The binder covers a patch of helices and connecting loops, part polar and part hydrophobic, on an XRE-family helix-turn-helix transcriptional regulator from Lactonifactor. It is an antibody Fv, numbered sequentially along each chain. All structures and binding outcomes here come from computation, not measurement.

Target: MDFQTNLRCLRKAKGLTQQEMADIFNLQRQSYCNYENGHRMPPMDLLVAMADFFSVSLDVLVRGTVALEDQHNPTLPVLTRETIYILTAYQKLPPSTRKELIDYLTFKLERLSD

Starting binder: VH: EVQLVESGGGLVQPGGSLRLSCAASGFTFSNNGISWVRQAPGKGLEWVSVILGSGLIGYADSVKGRFTISRHNSKNTLYLQMNSLRAEDTAVYYCARLTLDDAVWGQGTTVTVSS VL: DIVMTQSPSFLSASVGDRVTITCRASQGIYFFLAWYQQKPGKAPKLLIYAASNLQSGVPSRFSGSGSGTEFTLTISSLQPEDFATYYCQQHYDPLSFTFGQGTKLEIK

Co-folded model of the target and the binder:
């Protein structure tokens, strides 16, 4: 996704209007609208402030995805937003819950041969 | 041209009330945050209040509960209702549009609170 | 409220000197800082916006730098017309636009 679409999606996910975004970053409304319309890119410092406001990385804000270059193992999966969410959520779980999740996943994978 | 013109200043006794006006022109008034900023004689600038384009309002602690900011979008006019005035409210009051990349100030209107 | 602290509060310097005024924010404000010049009996005049950008019509001897919590205004070669009081102002908090206490600059 492009920056304009990512910015719009992040704003809507927070339930904010374009005027509220302009107020938060002390912009005239038209300046903010131009960022969402693709007529203008924010300066770097403003991009950093926006990324922090949404609690996302600058790369997620600007590109919407993270790709790891596989320099050692061509079978490593490409990291997507879904893959990153799964990995980060898993790491936050207690060890017993992690085991339950792995057992469930293993069960589902074994049933694919059925 | 963008302009802000304050009016309504004057002499008032402590405990009295006064309403300031700020006439705006040359920009889309309803899409902008507009502030009141004051300066007591011989003192520095003190931000007083803001009303944002979204309608959210902020006040300095020194005026909360006594001052009310409002605007009339069809008249392009900002107001500051000042109640329970004190001697320390004596100042020149400016309205100002203070954004990331621009600032527009009025010439100010003088409020004197004295017995 | 974000407290803005200027240093020094008073400064005396000669024509041609390099002058530096500093401003410290009580929390990070990114680049949401403006510098104003005010002469007696006049409304403030914007000099520097977004920490480092020179406003149109302002002489190039003025410059701003900094981000986060520490900011500076520099006059590279002081001129007689630069006698004034200088203020920093944060606008990071959309509901509170606090000013520094000011720096009065006198020219010898």
């Amino acid at each position: 996704m492009d920056f304009q679409t990512n910015l719009r999606c992040l704003r809507k996910a927070k339930g904010l209007t374009q005027q509220e975004m302009a107020d938060i970053f002390n912009l005239q409304r038209q300046s903010y609208c131009n960022y969402e319309n693709g007529h203008r890119m924010p300066p770097m410092d403003l991009l950093v402030a926006m990324a922090d406001f949404f609690s996302v990385s600058l790369d997620v804000l600007v590109r919407g995805t993270v790709a790891l270059e596989d320099q050692h193992n061509p079978t490593l999966p490409v990291l997507t937003r879904e893959t990153i969410y799964i990995l980060t959520a898993y790491q936050k779980l207690p060890p017993s819950t992690r085991k339950e999740l792995i057992d469930y996943l293993t069960f589902k994978l074994e049933r694919l041969s059925d | 041209e963008v302009q802000l013109v304050e009016s309504g200043g004057g002499l008032v006794q402590p405990g009295g009330s006064l309403r300031l006006s700020c006439a705006a022109s040359g920009f889309t008034f309803s899409n902008n945050g507009i502030s009141w900023v004051r300066q007591a004689p011989g003192k520095g600038l003190e931000w007083v209040s803001v009303i944002l384009g979204s309608g959210l309002i902020g006040y300095a602690d020194s005026v909360k509960g006594r001052f009310t900011i409002s605007r009339h979008n069809s008249k392009n006019t900002l107001y500051l209702q000042m109640n329970s005035l004190r001697a320390e409210d004596t100042a020149v009051y400016y309205c100002a549009r203070l954004t990331l990349d621009d600032a527009v100030w009025g010439q100010g209107t003088t409020v004197t609170v004295s017995s | 409220d974000i407290v803005m602290t200027q240093s020094p509060s008073f400064l005396s310097a000669s024509v041609g000197d390099r002058v530096t005024i500093t401003c410290r924010a009580s929390q990070g404000i990114y680049f949401f800082l403006a510098w104003y010049q005010q002469k007696p009996g006049k409304a403030p005049k914007l000099l520097i916006y977004a920490a480092s950008n020179l406003q149109s019509g302002v002489p190039s001897r003025f410059s701003g730098s900094g981000s986060g919590t520490e900011f500076t205004l520099t006059i590279s070669s002081l001129q007689p017309e630069d006698f004034a009081t200088y203020y920093c102002q944060q606008h990071y908090d959309p509901l509170s636009f606090t000013f520094g206490q000011g720096t009065k600059l006198e020219i010898k």

Binder residues are marked heavy or light, and all others are the target's. Each step is compared with the parent, the best design so far.

## Step 1: Heavy 99, light 30 and 32

Heavy T99 grazes N26 and Q28. Light Y30 hydrogen-bonds to D52, and light F32 rests against F25 and A49. Is heavy T99N with light Y30R/F32W an upgrade or a downgrade?

Prediction: A downgrade. The variant has no reliable pose, and no single change can be blamed. The parent stays.

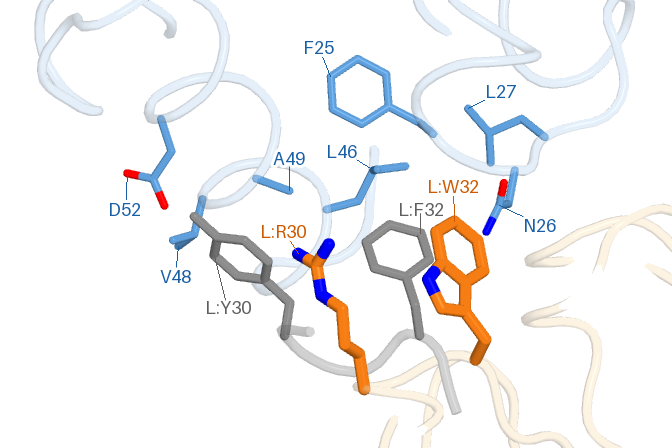
Light Y30R/F32W near F25, A49 and D52, with old side chains gray, new ones orange and target residues blue. Dashes in these pictures mark polar contacts in a single prediction; the discussion ignores those that don't recur across predictions.

## Step 2: Heavy 54 and 98, light 31

Heavy S54 hydrogen-bonds to D23, the heavy L98 backbone bonds to N26, and light F31 lies against D45 and L46. Is binding lost with heavy S54L/L98P and light F31Y?

Prediction: Yes, binding declines, and the changes are dropped. The pose is uncertain. Leucine lacks serine's hydroxyl and proline constrains the backbone, so either could be responsible, as could the tyrosine.

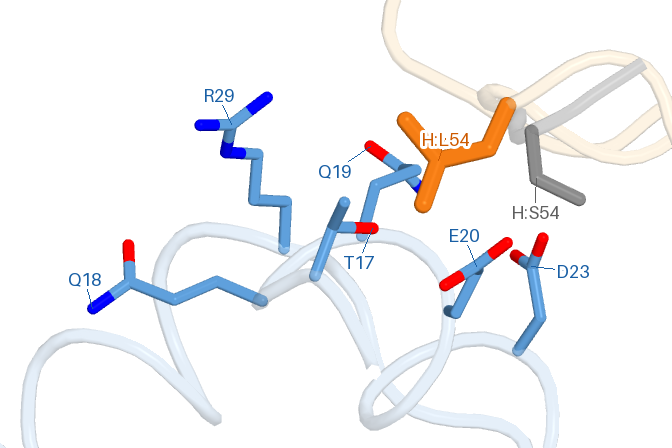
Heavy S54L near D23, overlaid on the parent's pose.

## Step 3: Heavy 99, light 91

Light H91 touches and hydrogen-bonds to N26, which heavy T99 only brushes. Does heavy T99N with light H91L push affinity up or down?

Prediction: Down, so the parent stands. No trustworthy pose emerges to show which change matters.

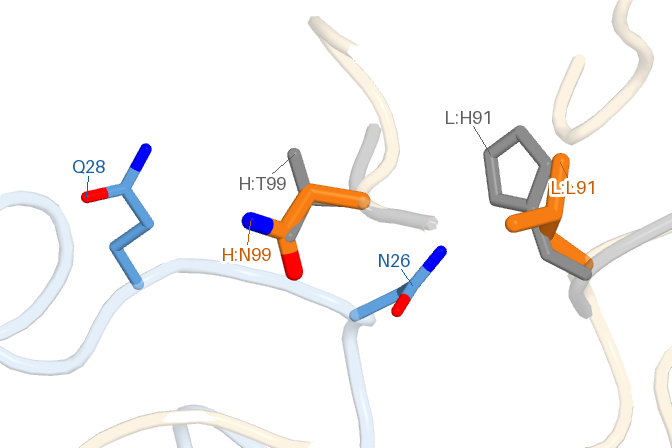
Heavy T99N and light H91L near N26 and Q28, overlaid on the parent's pose.

## Step 4: Heavy 32 and 53, light 94

Heavy N32 skims Q28, the heavy G53 backbone bonds to D23, and light P94 sits against I24. Assume heavy N32G/G53H and light P94K are introduced. Does binding drop?

Prediction: Yes, it drops, and none is kept. The placement is unclear. All three alter backbone flexibility, which may unsettle the loops.

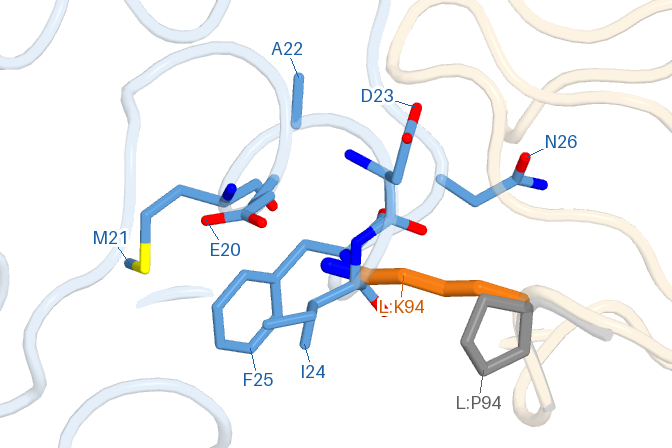
Light P94K near D23 and I24, overlaid on the parent's pose.

## Step 5: Heavy 99, light 32

Heavy T99 lies at the edge of N26 and Q28, while light F32 meets F25 and A49. With heavy T99N and light F32W, would the binder hold on more firmly?

Prediction: No, less firmly, and the parent remains. Again the pose is unresolved. Steps 1, 3 and 5 share heavy T99N, making it a suspect, though it is not tested alone.

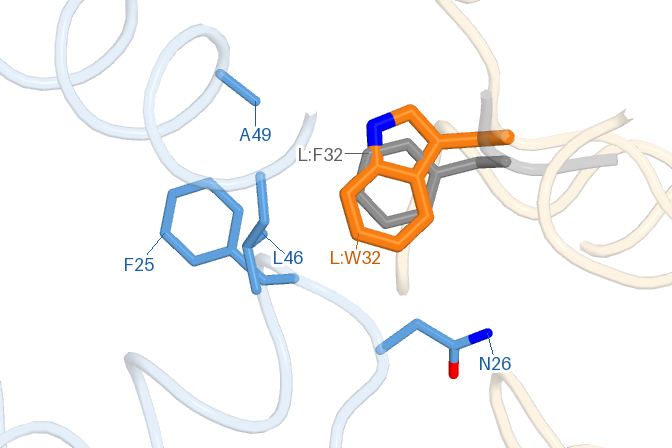
Light F32W near F25, L46 and A49, overlaid on the parent's pose.

## Step 6: Light 30, 32 and 91

Light Y30 bonds to D52, light F32 contacts F25 and A49, and light H91 bonds to N26. If the binder carried light Y30R/F32W/H91L, would binding get stronger?

Prediction: Yes, stronger, and this becomes the parent. Light R30 forms a salt bridge with D52 and touches A49. Light W32 reaches L46 as well and hydrogen-bonds to the F25 backbone, which phenylalanine's ring cannot do. Light L91 rests on N26 and bonds to it through the backbone.

Heavy T99 settles against Q28 and light F97 against N26, while heavy L98 loses its bond. Charge pairing and a larger ring plausibly help, but the credit is shared. Each change fared worse alongside heavy T99N, deepening that suspicion.

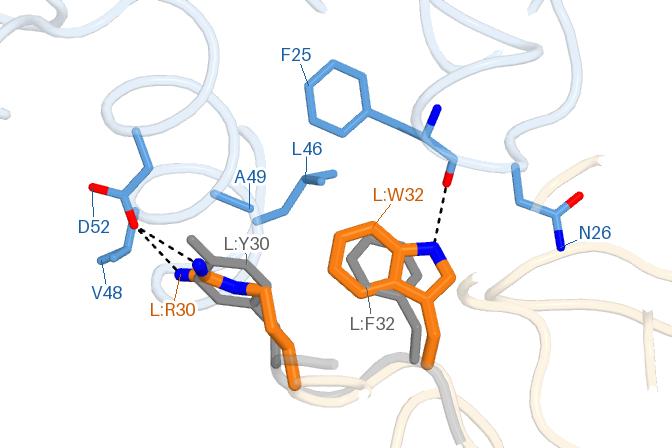
Light Y30R/F32W with F25, L46, A49 and D52.

## Step 7: Light 31 and 91

Light F31 covers D45 and L46, and light L91 adjoins N26. Is light F31W/L91T an upgrade or a downgrade?

Prediction: A large downgrade, and it is discarded. No dependable pose is found. Tryptophan may be too bulky here, or threonine's branching may disturb its loop.

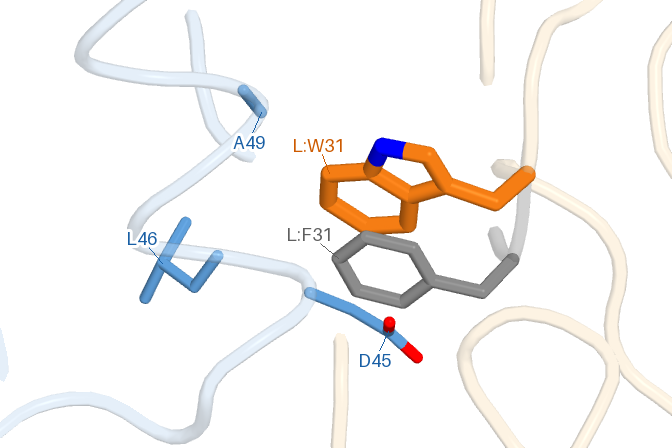
Light F31W beside D45, L46 and A49.

## Step 8: Heavy 29 and 31

Heavy F29 makes no lasting target contact. Heavy N31 leans on R29 and has a backbone hydrogen bond to Q19. Is binding lost with heavy F29L/N31D?

Prediction: No, it is gained, and both changes carry forward. Heavy D31 still leans on R29, now with a backbone-to-backbone bond in place of the Q19 bond. Heavy L29 stays clear of the target. No salt bridge appears, so the benefit may come from how the loop sits.

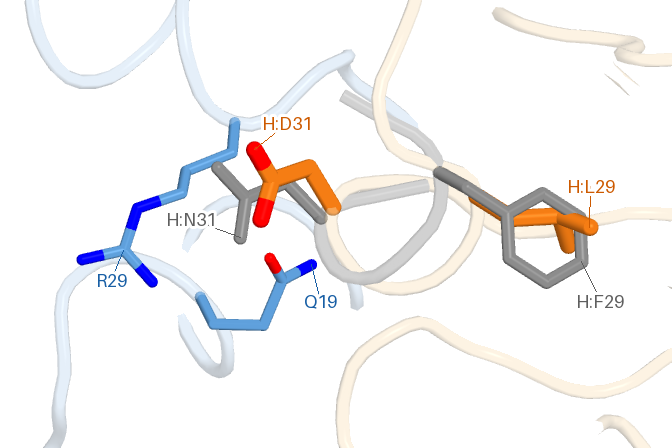
Heavy F29L/N31D near Q19 and R29, with the two designs overlaid.

## Step 9: Light 97

Light F97 presses against N26. Does light F97L push affinity up or down?

Prediction: Up, giving a new parent. Light L97 hardly reaches N26, and light P94 now contacts it instead. The smaller side chain may let the loop fit more closely around this polar residue.

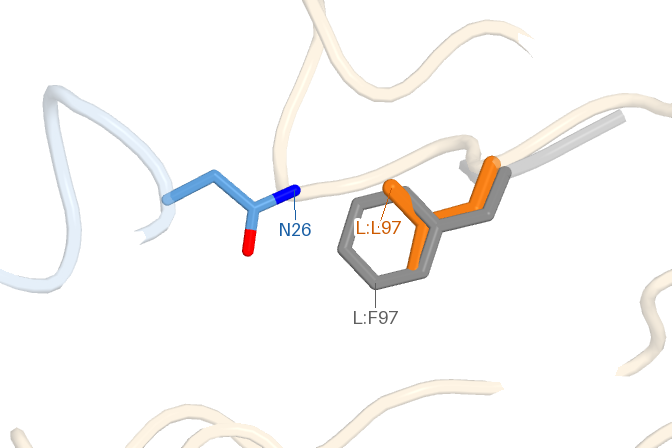
Light F97L beside N26.

## Step 10: Light 31

Light F31 spans D45 and L46. Assume light F31V is introduced. Does binding drop?

Prediction: Yes, it drops, so phenylalanine stays. Valine touches only D45. Light W32 loses its hold on F25, and heavy T99 leaves Q28. Heavy L100 gains contact with F25 and N26, and light R30 with D52, apparently without compensating. Valine seems too short to reach L46 and support the neighboring tryptophan.

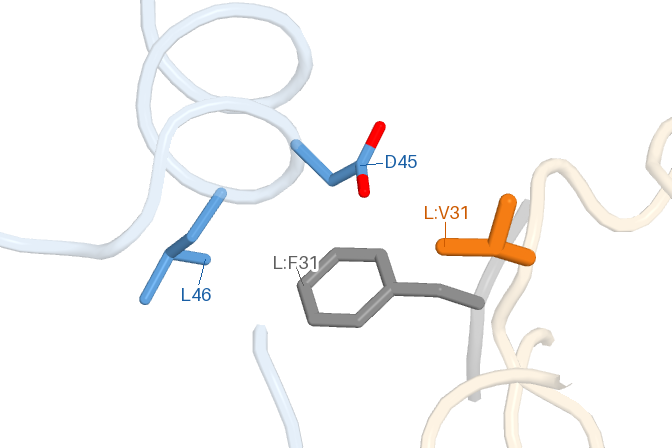
Light F31V beside D45 and L46.

## Step 11: Heavy 31

Heavy D31 rests on R29, and their backbones are hydrogen-bonded. With heavy D31S, would the binder hold on more firmly?

Prediction: No, about as firmly as before, and the parent is retained. Serine makes the same contacts, suggesting that the backbone matters more here than a negative charge.

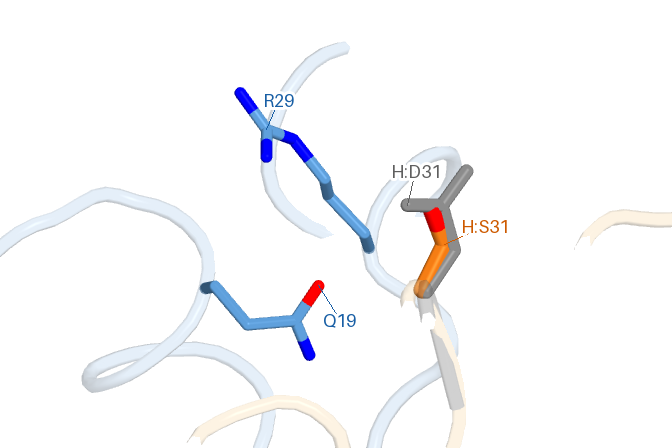
Heavy D31S near Q19 and R29.

## Step 12: Heavy 56 and 97

Heavy L56 has no consistent target contact, and heavy R97 just grazes Q28. If the binder carried heavy L56G/R97K, would binding get stronger?

Prediction: Yes, stronger, and the pair is adopted. Heavy K97 and heavy D101 both gain hydrogen bonds to Q28, though light L91 no longer packs against N26. Lysine's compact tip may suit the glutamine better. Heavy G56 stays off the target, but an indirect contribution cannot be excluded.

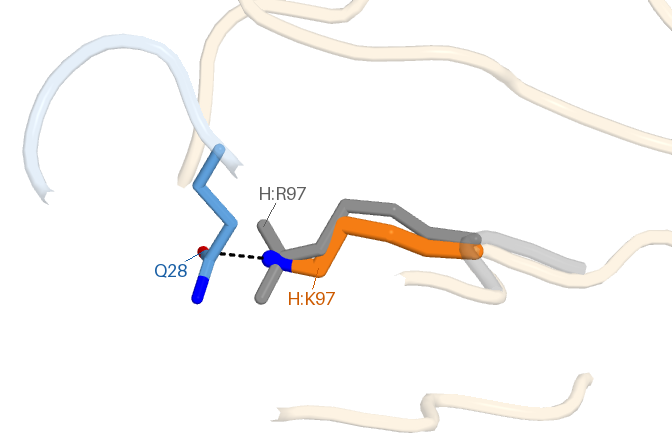
Heavy R97K beside Q28.

## Step 13: Heavy 53, light 94

Heavy G53 bonds to D23 through its backbone, and light P94 contacts N26. Is heavy G53Q with light P94N an upgrade or a downgrade?

Prediction: A downgrade, so the parent stays. Heavy Q53 touches Q19, D23 and R29, adding hydrogen bonds to D23 and the L27 backbone. Light N94 bonds to the D23 backbone. However, heavy D101 loses its bond to Q28, and heavy D31 loses a backbone bond to Q19 that is present in this parent. The new contacts may come at the expense of better ones.

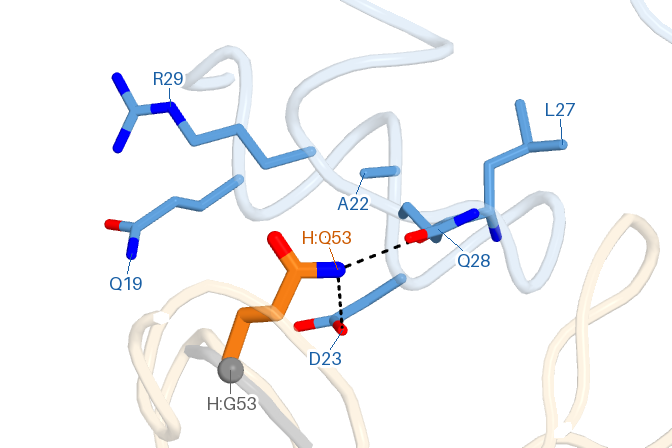
Heavy G53Q among Q19, D23, L27 and R29.

## Step 14: Heavy 31, light 32

Heavy D31 makes backbone bonds with Q19 and R29. Light W32 nestles against F25, L46 and A49 and bonds to the F25 backbone. Is binding lost with heavy D31S and light W32L?

Prediction: Yes, it declines sharply, and the pair is rejected. The pose cannot be pinned down. Heavy D31S was neutral in an earlier parent, so light W32L is the likelier cause: leucine offers neither the broad ring nor its hydrogen-bond donor.

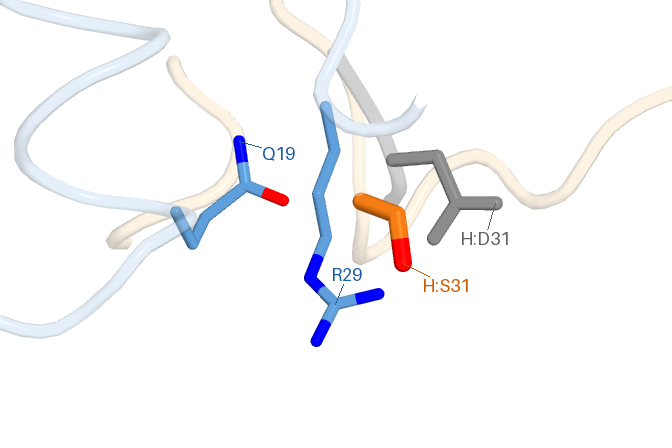
Heavy D31S with Q19 and R29.

## Step 15: Light 93

Light D93 has no persistent contact with the target. Does light D93N push affinity up or down?

Prediction: Neither direction, it seems, and the parent is kept. Asparagine also stays off the target, which probably explains why removing the charge matters little.

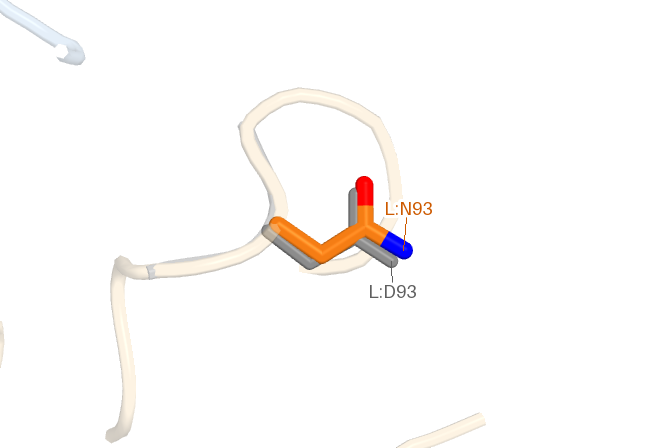
Light D93N, with no target residue close enough to show.

## What the target wants

The best design comes from step 12 and carries heavy F29L/N31D/L56G/R97K and light Y30R/F32W/H91L/F97L. It is predicted to bind far better than the start, with a confidently modelled interface.

Final binder: VH: EVQLVESGGGLVQPGGSLRLSCAASGFTLSDNGISWVRQAPGKGLEWVSVILGSGGIGYADSVKGRFTISRHNSKNTLYLQMNSLRAEDTAVYYCAKLTLDDAVWGQGTTVTVSS VL: DIVMTQSPSFLSASVGDRVTITCRASQGIRFWLAWYQQKPGKAPKLLIYAASNLQSGVPSRFSGSGSGTEFTLTISSLQPEDFATYYCQQLYDPLSLTFGQGTKLEIK

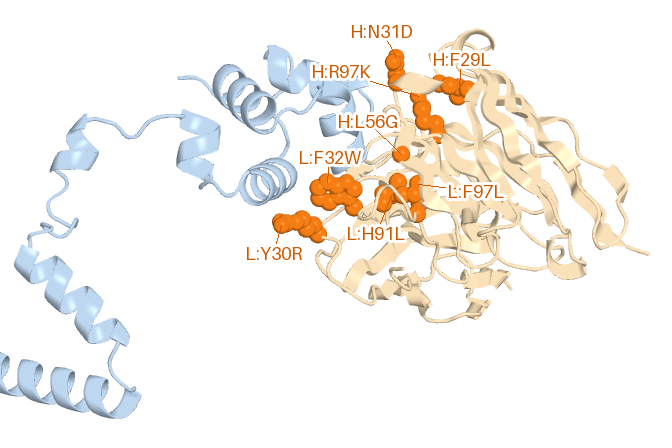
The final complex, with the target pale blue, the binder pale orange and side chains that differ from the start as orange spheres.

On the helical patch around F25, L46 and A49, the predictions favor aromatic rings: phenylalanine at light 31 and tryptophan at light 32. Beside them, a positive arginine at light 30 pairs with D52.

The target's loop calls for hydrogen bonds. N26 takes them through backbone links with heavy L100 and light L91, with light P94 alongside and leucine preferred to phenylalanine at light 97. Q28 takes them from heavy K97 and D101, with heavy T99 packed against it. Small heavy G53 and S54 bond to D23, while either aspartate or serine serves at heavy 31 beside R29.

The predictions argue against shrinking light 31 or 32. On weaker evidence from combined changes, they also disfavor asparagine at heavy 99, tryptophan at light 31, enlarging heavy 53 or 54, and replacing light P94. Extra contacts alone are no guarantee of better predicted binding when existing bonds are lost.